# Reading a Nanobody Interface on a DUF4286 Protein

Our target is a DUF4286 family protein from Flavobacteriaceae, or possibly one domain of it.

Target sequence: MYIFNTTFNIELKLVDQCVKEIEFNLISDLLDTGLIEKAILTEVLSQDQSGKTFSLQLFYSTKAHLTQFQKFHNQTIEQWVRAYSGKVLFFQTPMRVIGEKA

Starting nanobody: QVKLQESGGGLVQPGESLTLSCAVSVRISSLQGVGWYRQAPGKQREMVASIRSNGDIYYLDSVKGRFTVSRDNTKNTVKLQMNSLKPEDTAIYYCNARRLEGYPTYDYWGQGTQVTVSS

Predicted structure:
């Protein structure tokens, strides 16, 4: 199991709009690629007054699916962010799941 | 590359109905989704309704039960039926389409059509 994490920092005035777009459009569209097992969107709990930070974790069953997503579909995330002209910042971290317990 | 043209906006009284229509330049079945946004002066743009390719539909809470979004794959149009209009529905309404692997962008927008509900 592999994770591609995107961390977003979003200006306060844009948070409500951006979260709705991420939840109802972007996540659903990315799942339509057929490469992603599930998506988890979380808010990072902080006292930052300049913006809010969110984590979108995309889960992949194989390294090949993660690699294919990064090559052919990551541009969708980049294009969505770019539409906000620097008011949404992001960075991305590919990860491998090495343990899971309930 | 995806072109969208809205029509059907106008000035109405509270409680009246309008139908917005959006002509889409590509087959709607080739898109990840289509929908409607609105923006009132001095406010942030908000998503009003969205239809995903699989037929799932989202509505903004404040319009549920009053607005109906639909698509016609034969006529290649997206419609928004707006019933029981209120002054707070006054905005520019934009048609939106989303396409994965789209060039140059993921999101596509129409020019917008004004809806004004007088008090």
């Amino acid at each position: 199991m592999y994770i591609f994490n995107t961390t977003f920092n979003i200006e306060l005035k844009l948070v409500d709009q951006c979260v709705k777009e991420i939840e109802f459009n972007l996540i659903s569209d990315l799942l339509d690629t057929g490469l992603i097992e599930k998506a988890i969107l979380t808010e990072v709990l902080s006292q930052d007054q300049s913006g809010k930070t969110f984590s979108l974790q995309l889960f992949y069953s194989t390294k090949a699916h993660l690699t294919q997503f990064q090559k052919f579909h990551n541009q969708t995330i980049e294009q969505w962010v770019r539409a906000y002209s620097g008011k949404v910042l992001f960075f991305q971290t590919p990860m491998r799941v090495i343990g899971e317990k309930a | 590359q995806v072109k969208l043209q809205e029509s059907g906006g106008g000035l109405v009284q509270p409680g009246e109905s309008l139908t917005l229509s959006c002509a889409v330049s590509v087959r709607i079945s080739s898109l990840q989704g289509v929908g409607w946004y609105r923006q009132a002066p001095g406010k942030q743009r908000e998503m009003v309704a969205s239809i995903r390719s699989n037929g799932d539909i989202y509505y903004l809470d404040s319009v549920k039960g009053r607005f109906t979004v639909s698509r016609d794959n034969t006529k290649n149009t997206v419609k928004l039926q707006m019933n029981s209009l209120k002054p707070e529905d006054t905005a520019i309404y934009y048609c939106n389409a989303r396409r994965l692997e789209g060039y140059p962008t993921y999101d596509y927008w129409g020019q917008g059509t004004q809806v004004t509900v007088s008090s």

Both chains are numbered sequentially, without an antibody scheme. Every structure and outcome here comes from computation, with nothing measured by experiment.

The nanobody sits against a largely helical face. Its Arg52 in CDR2 and Arg98 in CDR3 form salt bridges with the target's Asp32 and Asp29, respectively. Its Met47 and Tyr58 rest on target Phe24, while the backbone of CDR3 hydrogen-bonds to target Gln79.

Each candidate is compared with the parent, the best design so far. Substitutions are always in the nanobody.

## CDR1 and CDR3 at the acidic patch

Problem: Gln32 in CDR1 lies against the target's Asp29 and Asp32. What happens to predicted binding if we change Gln32 to Lys?

Solution: It gets weaker. Lysine forms salt bridges with both aspartates, but the nanobody's Arg52 loses its bridge to Asp32, and Ser50 and Arg98 lose hydrogen bonds to target Asn25. The new charge may compete with those already there.

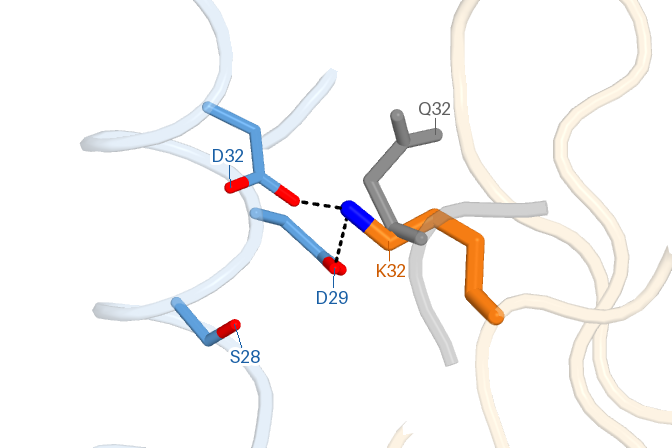
Gln32 to Lys near Ser28, Asp29 and Asp32, with the old side chain gray, the new one orange and target residues blue. Each close-up shows one of several predicted models, with close polar atoms joined by dashes; the text follows the consensus of the predictions, so the two can differ.

Problem: Arg98 in CDR3 pairs with target Asp29, hydrogen-bonds to Asn25 and packs against both. Is predicted binding lost on changing Arg98 to Ser?

Solution: Yes, it declines sharply, and no reliable binding arrangement emerges. Serine probably lacks the reach and charge to engage Asp29.

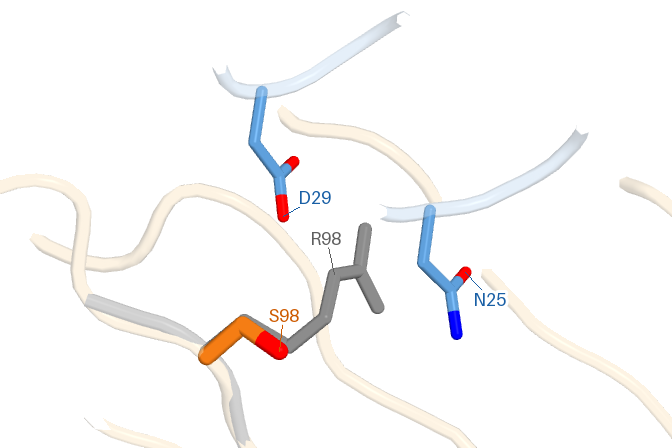
Arg98 to Ser, overlaid on the parent's pose, beside target Asn25 and Asp29.

Problem: Take the same arginine, against target Asn25 and Asp29. What is the predicted effect of Arg98 to Phe?

Solution: Negative, and strongly so. The complex cannot be modelled with confidence. A ring supplies bulk but no charge or hydrogen-bond donor, so size alone seems insufficient.

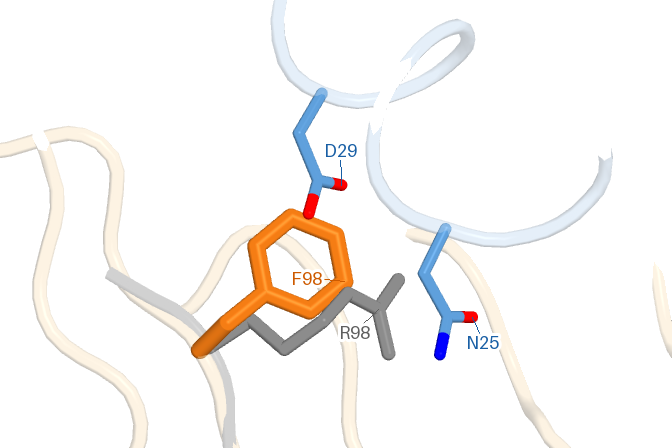
Arg98 to Phe, overlaid on the parent's pose, beside target Asn25 and Asp29.

Problem: What happens to modelled binding if we remove that side chain from Asn25 and Asp29 altogether, changing Arg98 to Gly?

Solution: It gets much weaker, again without a dependable pose. Serine, phenylalanine and glycine all give up the salt bridge, the likeliest common cause.

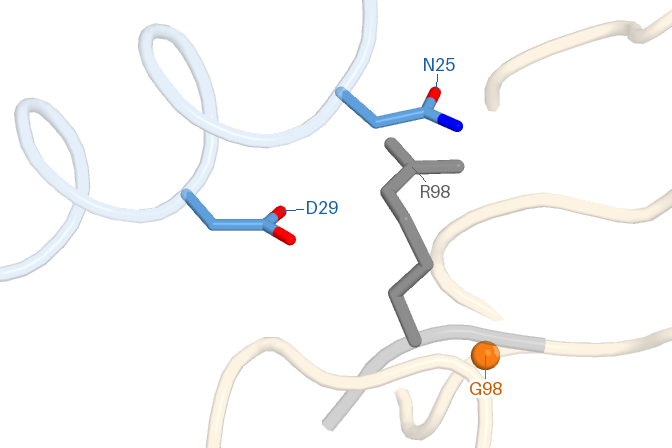
Arg98 to Gly beside target Asn25 and Asp29.

## The base of CDR2

Problem: Ser50 hydrogen-bonds to target Asn25. Is predicted binding lost with Ser50 to Ile?

Solution: No, it is preserved. Isoleucine leans on target Phe24, and the nanobody's Arg52 picks up a hydrogen bond to Asn25, though Arg98 loses its own. Hydrophobic packing may roughly repay the polar losses. We keep serine.

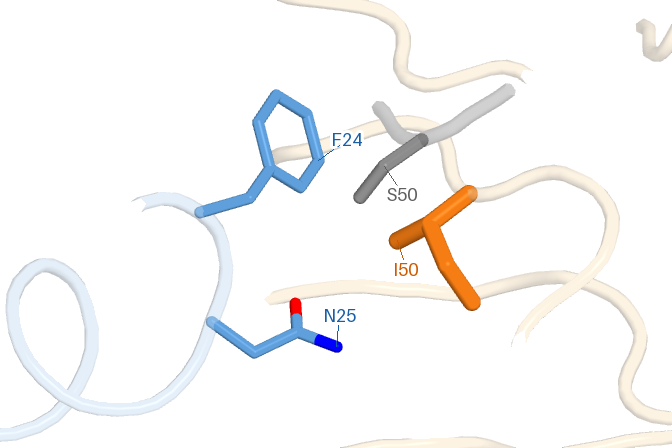
Ser50 to Ile beside target Phe24 and Asn25.

## The CDR3 backbone

Problem: Pro104 hydrogen-bonds through its backbone to target Gln79. What is the predicted effect of Pro104 to Thr?

Solution: Positive. Threonine packs against target Gln75, while neighbouring Thr105 gains packing on Asp29 and a backbone hydrogen bond to Thr76. Target Asn25 gains a bond from Arg52 and loses those from Ser50 and Arg98. Removing proline's ring may let the loop settle more comfortably. This candidate becomes the parent.

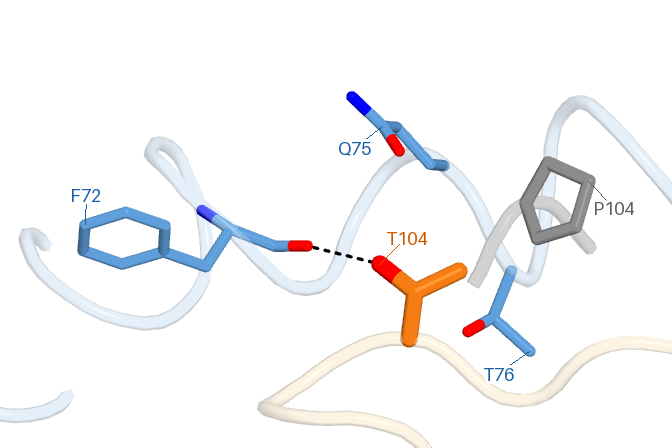
Pro104 to Thr near target Phe72, Gln75 and Thr76, with the old binder overlaid on the new pose.

## CDR2 along the target helix

Problem: Arg52 now forms salt bridges with target Asp29 and Asp32, hydrogen-bonds to Asn25, and lies against Phe24 and Ser28. What happens to predicted binding with Arg52 to Leu?

Solution: It weakens greatly, leaving no trustworthy pose. Leucine could offer some packing, but presumably nothing to replace the polar bonds.

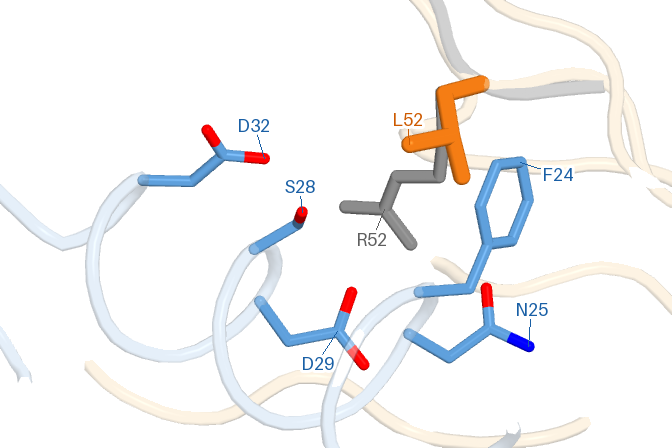
Arg52 to Leu, overlaid on the parent's pose, beside target Phe24, Asn25, Ser28, Asp29 and Asp32.

Problem: Consider that arginine again, spanning the target from Phe24 to Asp32. Is computed binding lost with Arg52 to Gly?

Solution: Yes, it falls steeply, and the nanobody's placement becomes uncertain. Glycine surrenders packing as well as charge, probably leaving the aspartates short of a partner.

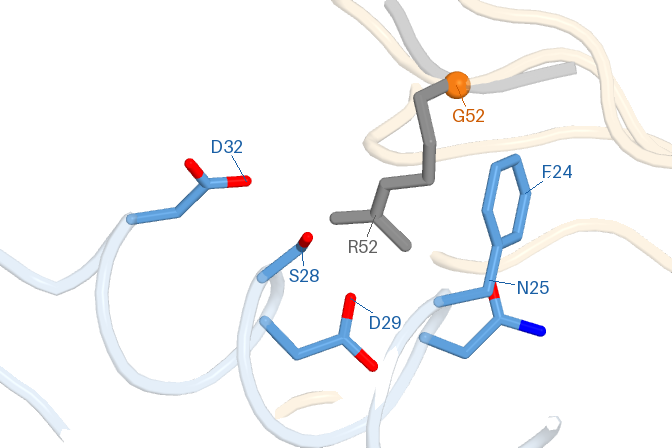
Arg52 to Gly, overlaid on the parent's pose, beside target Phe24, Asn25, Ser28, Asp29 and Asp32.

Problem: Tyr58 rests against target Lys20 and Phe24. What is the predicted effect of Tyr58 to Asp?

Solution: Negative, by a wide margin, with no convincing complex. Aspartate could in principle attract Lys20, but it likely makes a poor cover for the ring of Phe24.

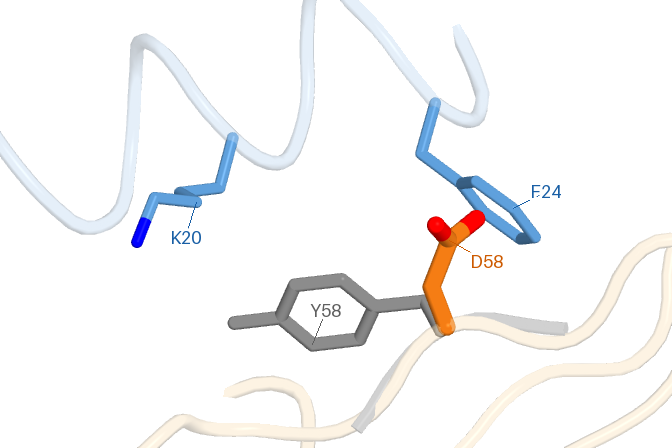
Tyr58 to Asp, overlaid on the parent's pose, beside target Lys20 and Phe24.

Problem: At the same contact with Lys20 and Phe24, what happens to predicted binding if we change Tyr58 to Glu?

Solution: It gets far weaker, and the pose is again unresolved. Extra length does not rescue the acid. Either the missing ring or the added negative charge could be responsible.

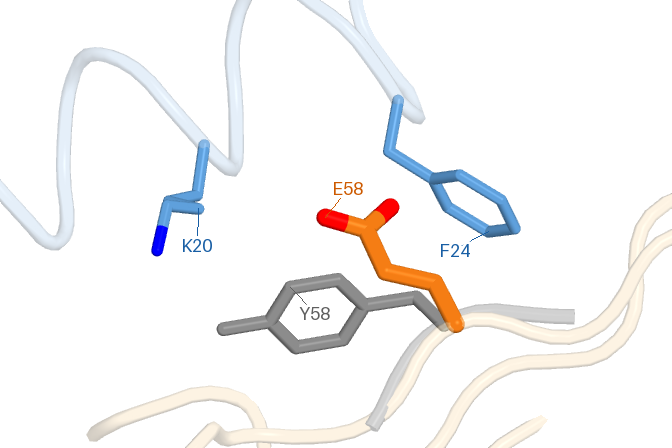
Tyr58 to Glu, overlaid on the parent's pose, beside target Lys20 and Phe24.

Problem: Return to Arg52, which pairs with target Asp29 and Asp32 and packs on Phe24. Is modelled binding lost with Arg52 to Tyr?

Solution: Yes, it drops heavily, with no credible arrangement. Tyrosine can pack and donate a hydrogen bond, yet like leucine and glycine it is neutral. Positive charge appears to matter here.

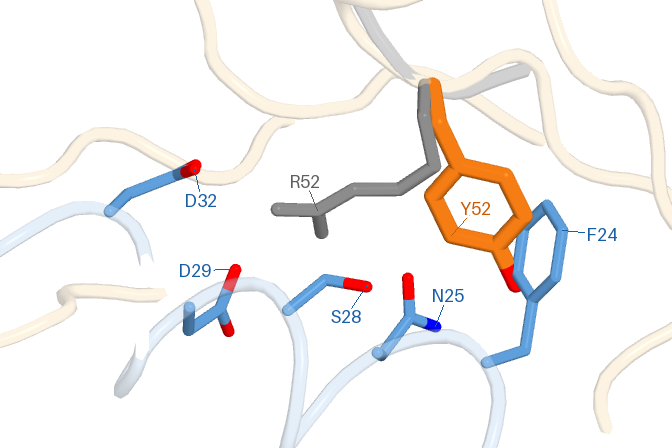
Arg52 to Tyr, overlaid on the parent's pose, beside target Phe24, Asn25, Ser28, Asp29 and Asp32.

Problem: Next door, Ser53 has no lasting contact with the target. What is the predicted effect of Ser53 to Lys?

Solution: Positive. Lysine makes no lasting contact either, although Asp107 in CDR3 gains a backbone hydrogen bond to target Gln79. Long-range attraction to the acidic patch is possible, but the contacts do not explain the gain. Lys53 joins Thr104 in the parent.

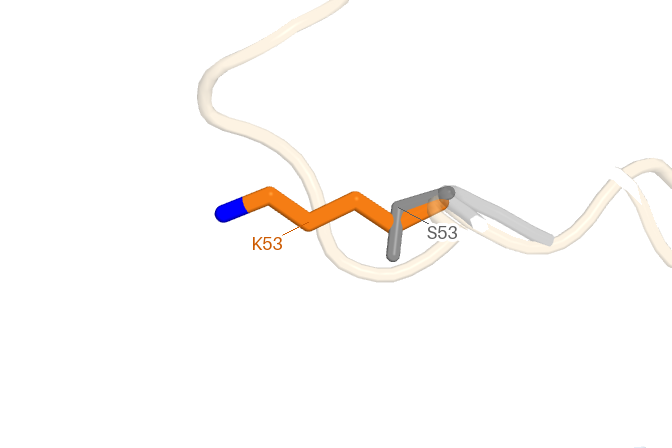
Ser53 to Lys, with no target residue close enough to be drawn.

## CDR1 beside Asp32

Problem: In this parent, Gln32 touches only target Asp32. What happens to predicted binding if we change Gln32 to Lys now?

Solution: It gets much weaker. Lysine pairs with Asp32 and Arg98 regains its bond to target Asn25, but Arg52 loses its own. Framework residue Gln44 also loses its contacts with target Ala83 and Tyr84. In both backgrounds, lysine here seems to win a salt bridge by disturbing the wider fit.

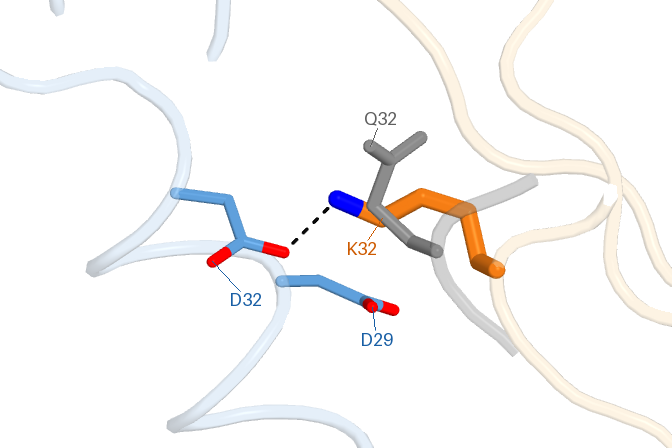
Gln32 to Lys beside target Asp29 and Asp32.

## CDR3 from Phe69 to Gln79

Problem: Asp107 packs against target Gln79 and hydrogen-bonds to it through the backbone. Is predicted binding lost with Asp107 to Gln?

Solution: No, it is gained. Glutamine keeps both interactions, and Arg98 adds packing on target Asp29, while Thr105 loses a backbone bond to Gln79. Shedding a negative charge may help on this acidic face, though the contacts leave the reason open. Gln107 is carried forward.

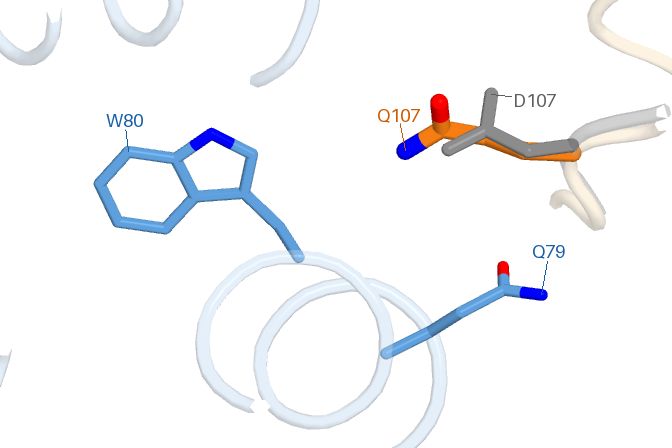
Asp107 to Gln beside target Gln79 and Trp80.

Problem: Tyr103 nestles among the target's Leu35, Phe69 and Phe72. What is the predicted effect of Tyr103 to Phe?

Solution: Neutral. Phenylalanine touches the same residues, suggesting that the ring does the work and the hydroxyl adds little. The parent keeps tyrosine.

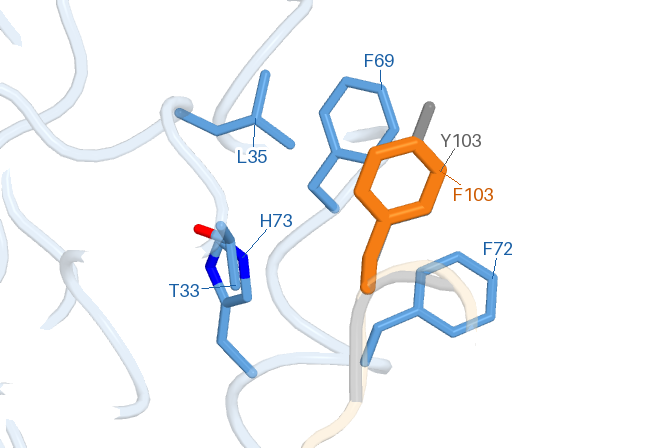
Tyr103 to Phe among target Thr33, Leu35, Phe69, Phe72 and His73.

Problem: Thr104 now packs on target Gln75 and hydrogen-bonds both to it and to the backbone of Phe72. What happens to modelled binding with Thr104 to Arg?

Solution: It is roughly unchanged. Arginine keeps the packing without the hydrogen bonds, so threonine's earlier advantage may owe more to removing proline than to its hydroxyl. Threonine stays.

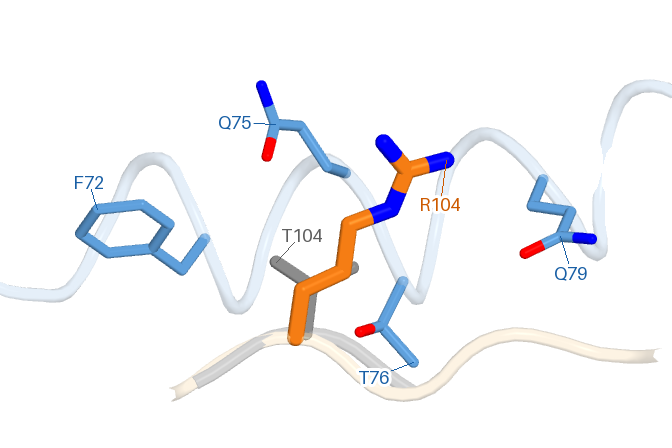
Thr104 to Arg near target Phe72, Gln75, Thr76 and Gln79.

## What this target asks of a binder

The best design combines Pro104 to Thr, Ser53 to Lys and Asp107 to Gln. It is predicted to bind far better than the starting nanobody, with a confidently modelled interface.

Final sequence: QVKLQESGGGLVQPGESLTLSCAVSVRISSLQGVGWYRQAPGKQREMVASIRKNGDIYYLDSVKGRFTVSRDNTKNTVKLQMNSLKPEDTAIYYCNARRLEGYTTYQYWGQGTQVTVSS

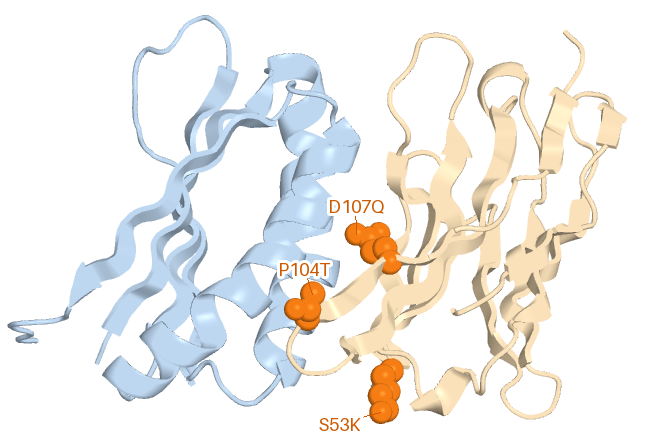
The final complex, with the target pale blue, the nanobody pale orange and side chains that differ from the start as orange spheres.

Above all, the predictions favor arginines at binder positions 52 and 98, facing the target's Asn25, Asp29 and Asp32. They favor keeping Tyr58 against target Lys20 and Phe24, and either tyrosine or phenylalanine at 103 against Leu35, Phe69 and Phe72.

Position 104 accepts threonine or arginine, with threonine preferred to proline, and position 50 tolerates serine or isoleucine. Lysine at 53 and glutamine at 107 are favored for less certain reasons.

The predictions argue against neutral replacements for either key arginine, acids at 58, and lysine at 32. A new salt bridge is worth having only if the rest of the interface can accommodate it.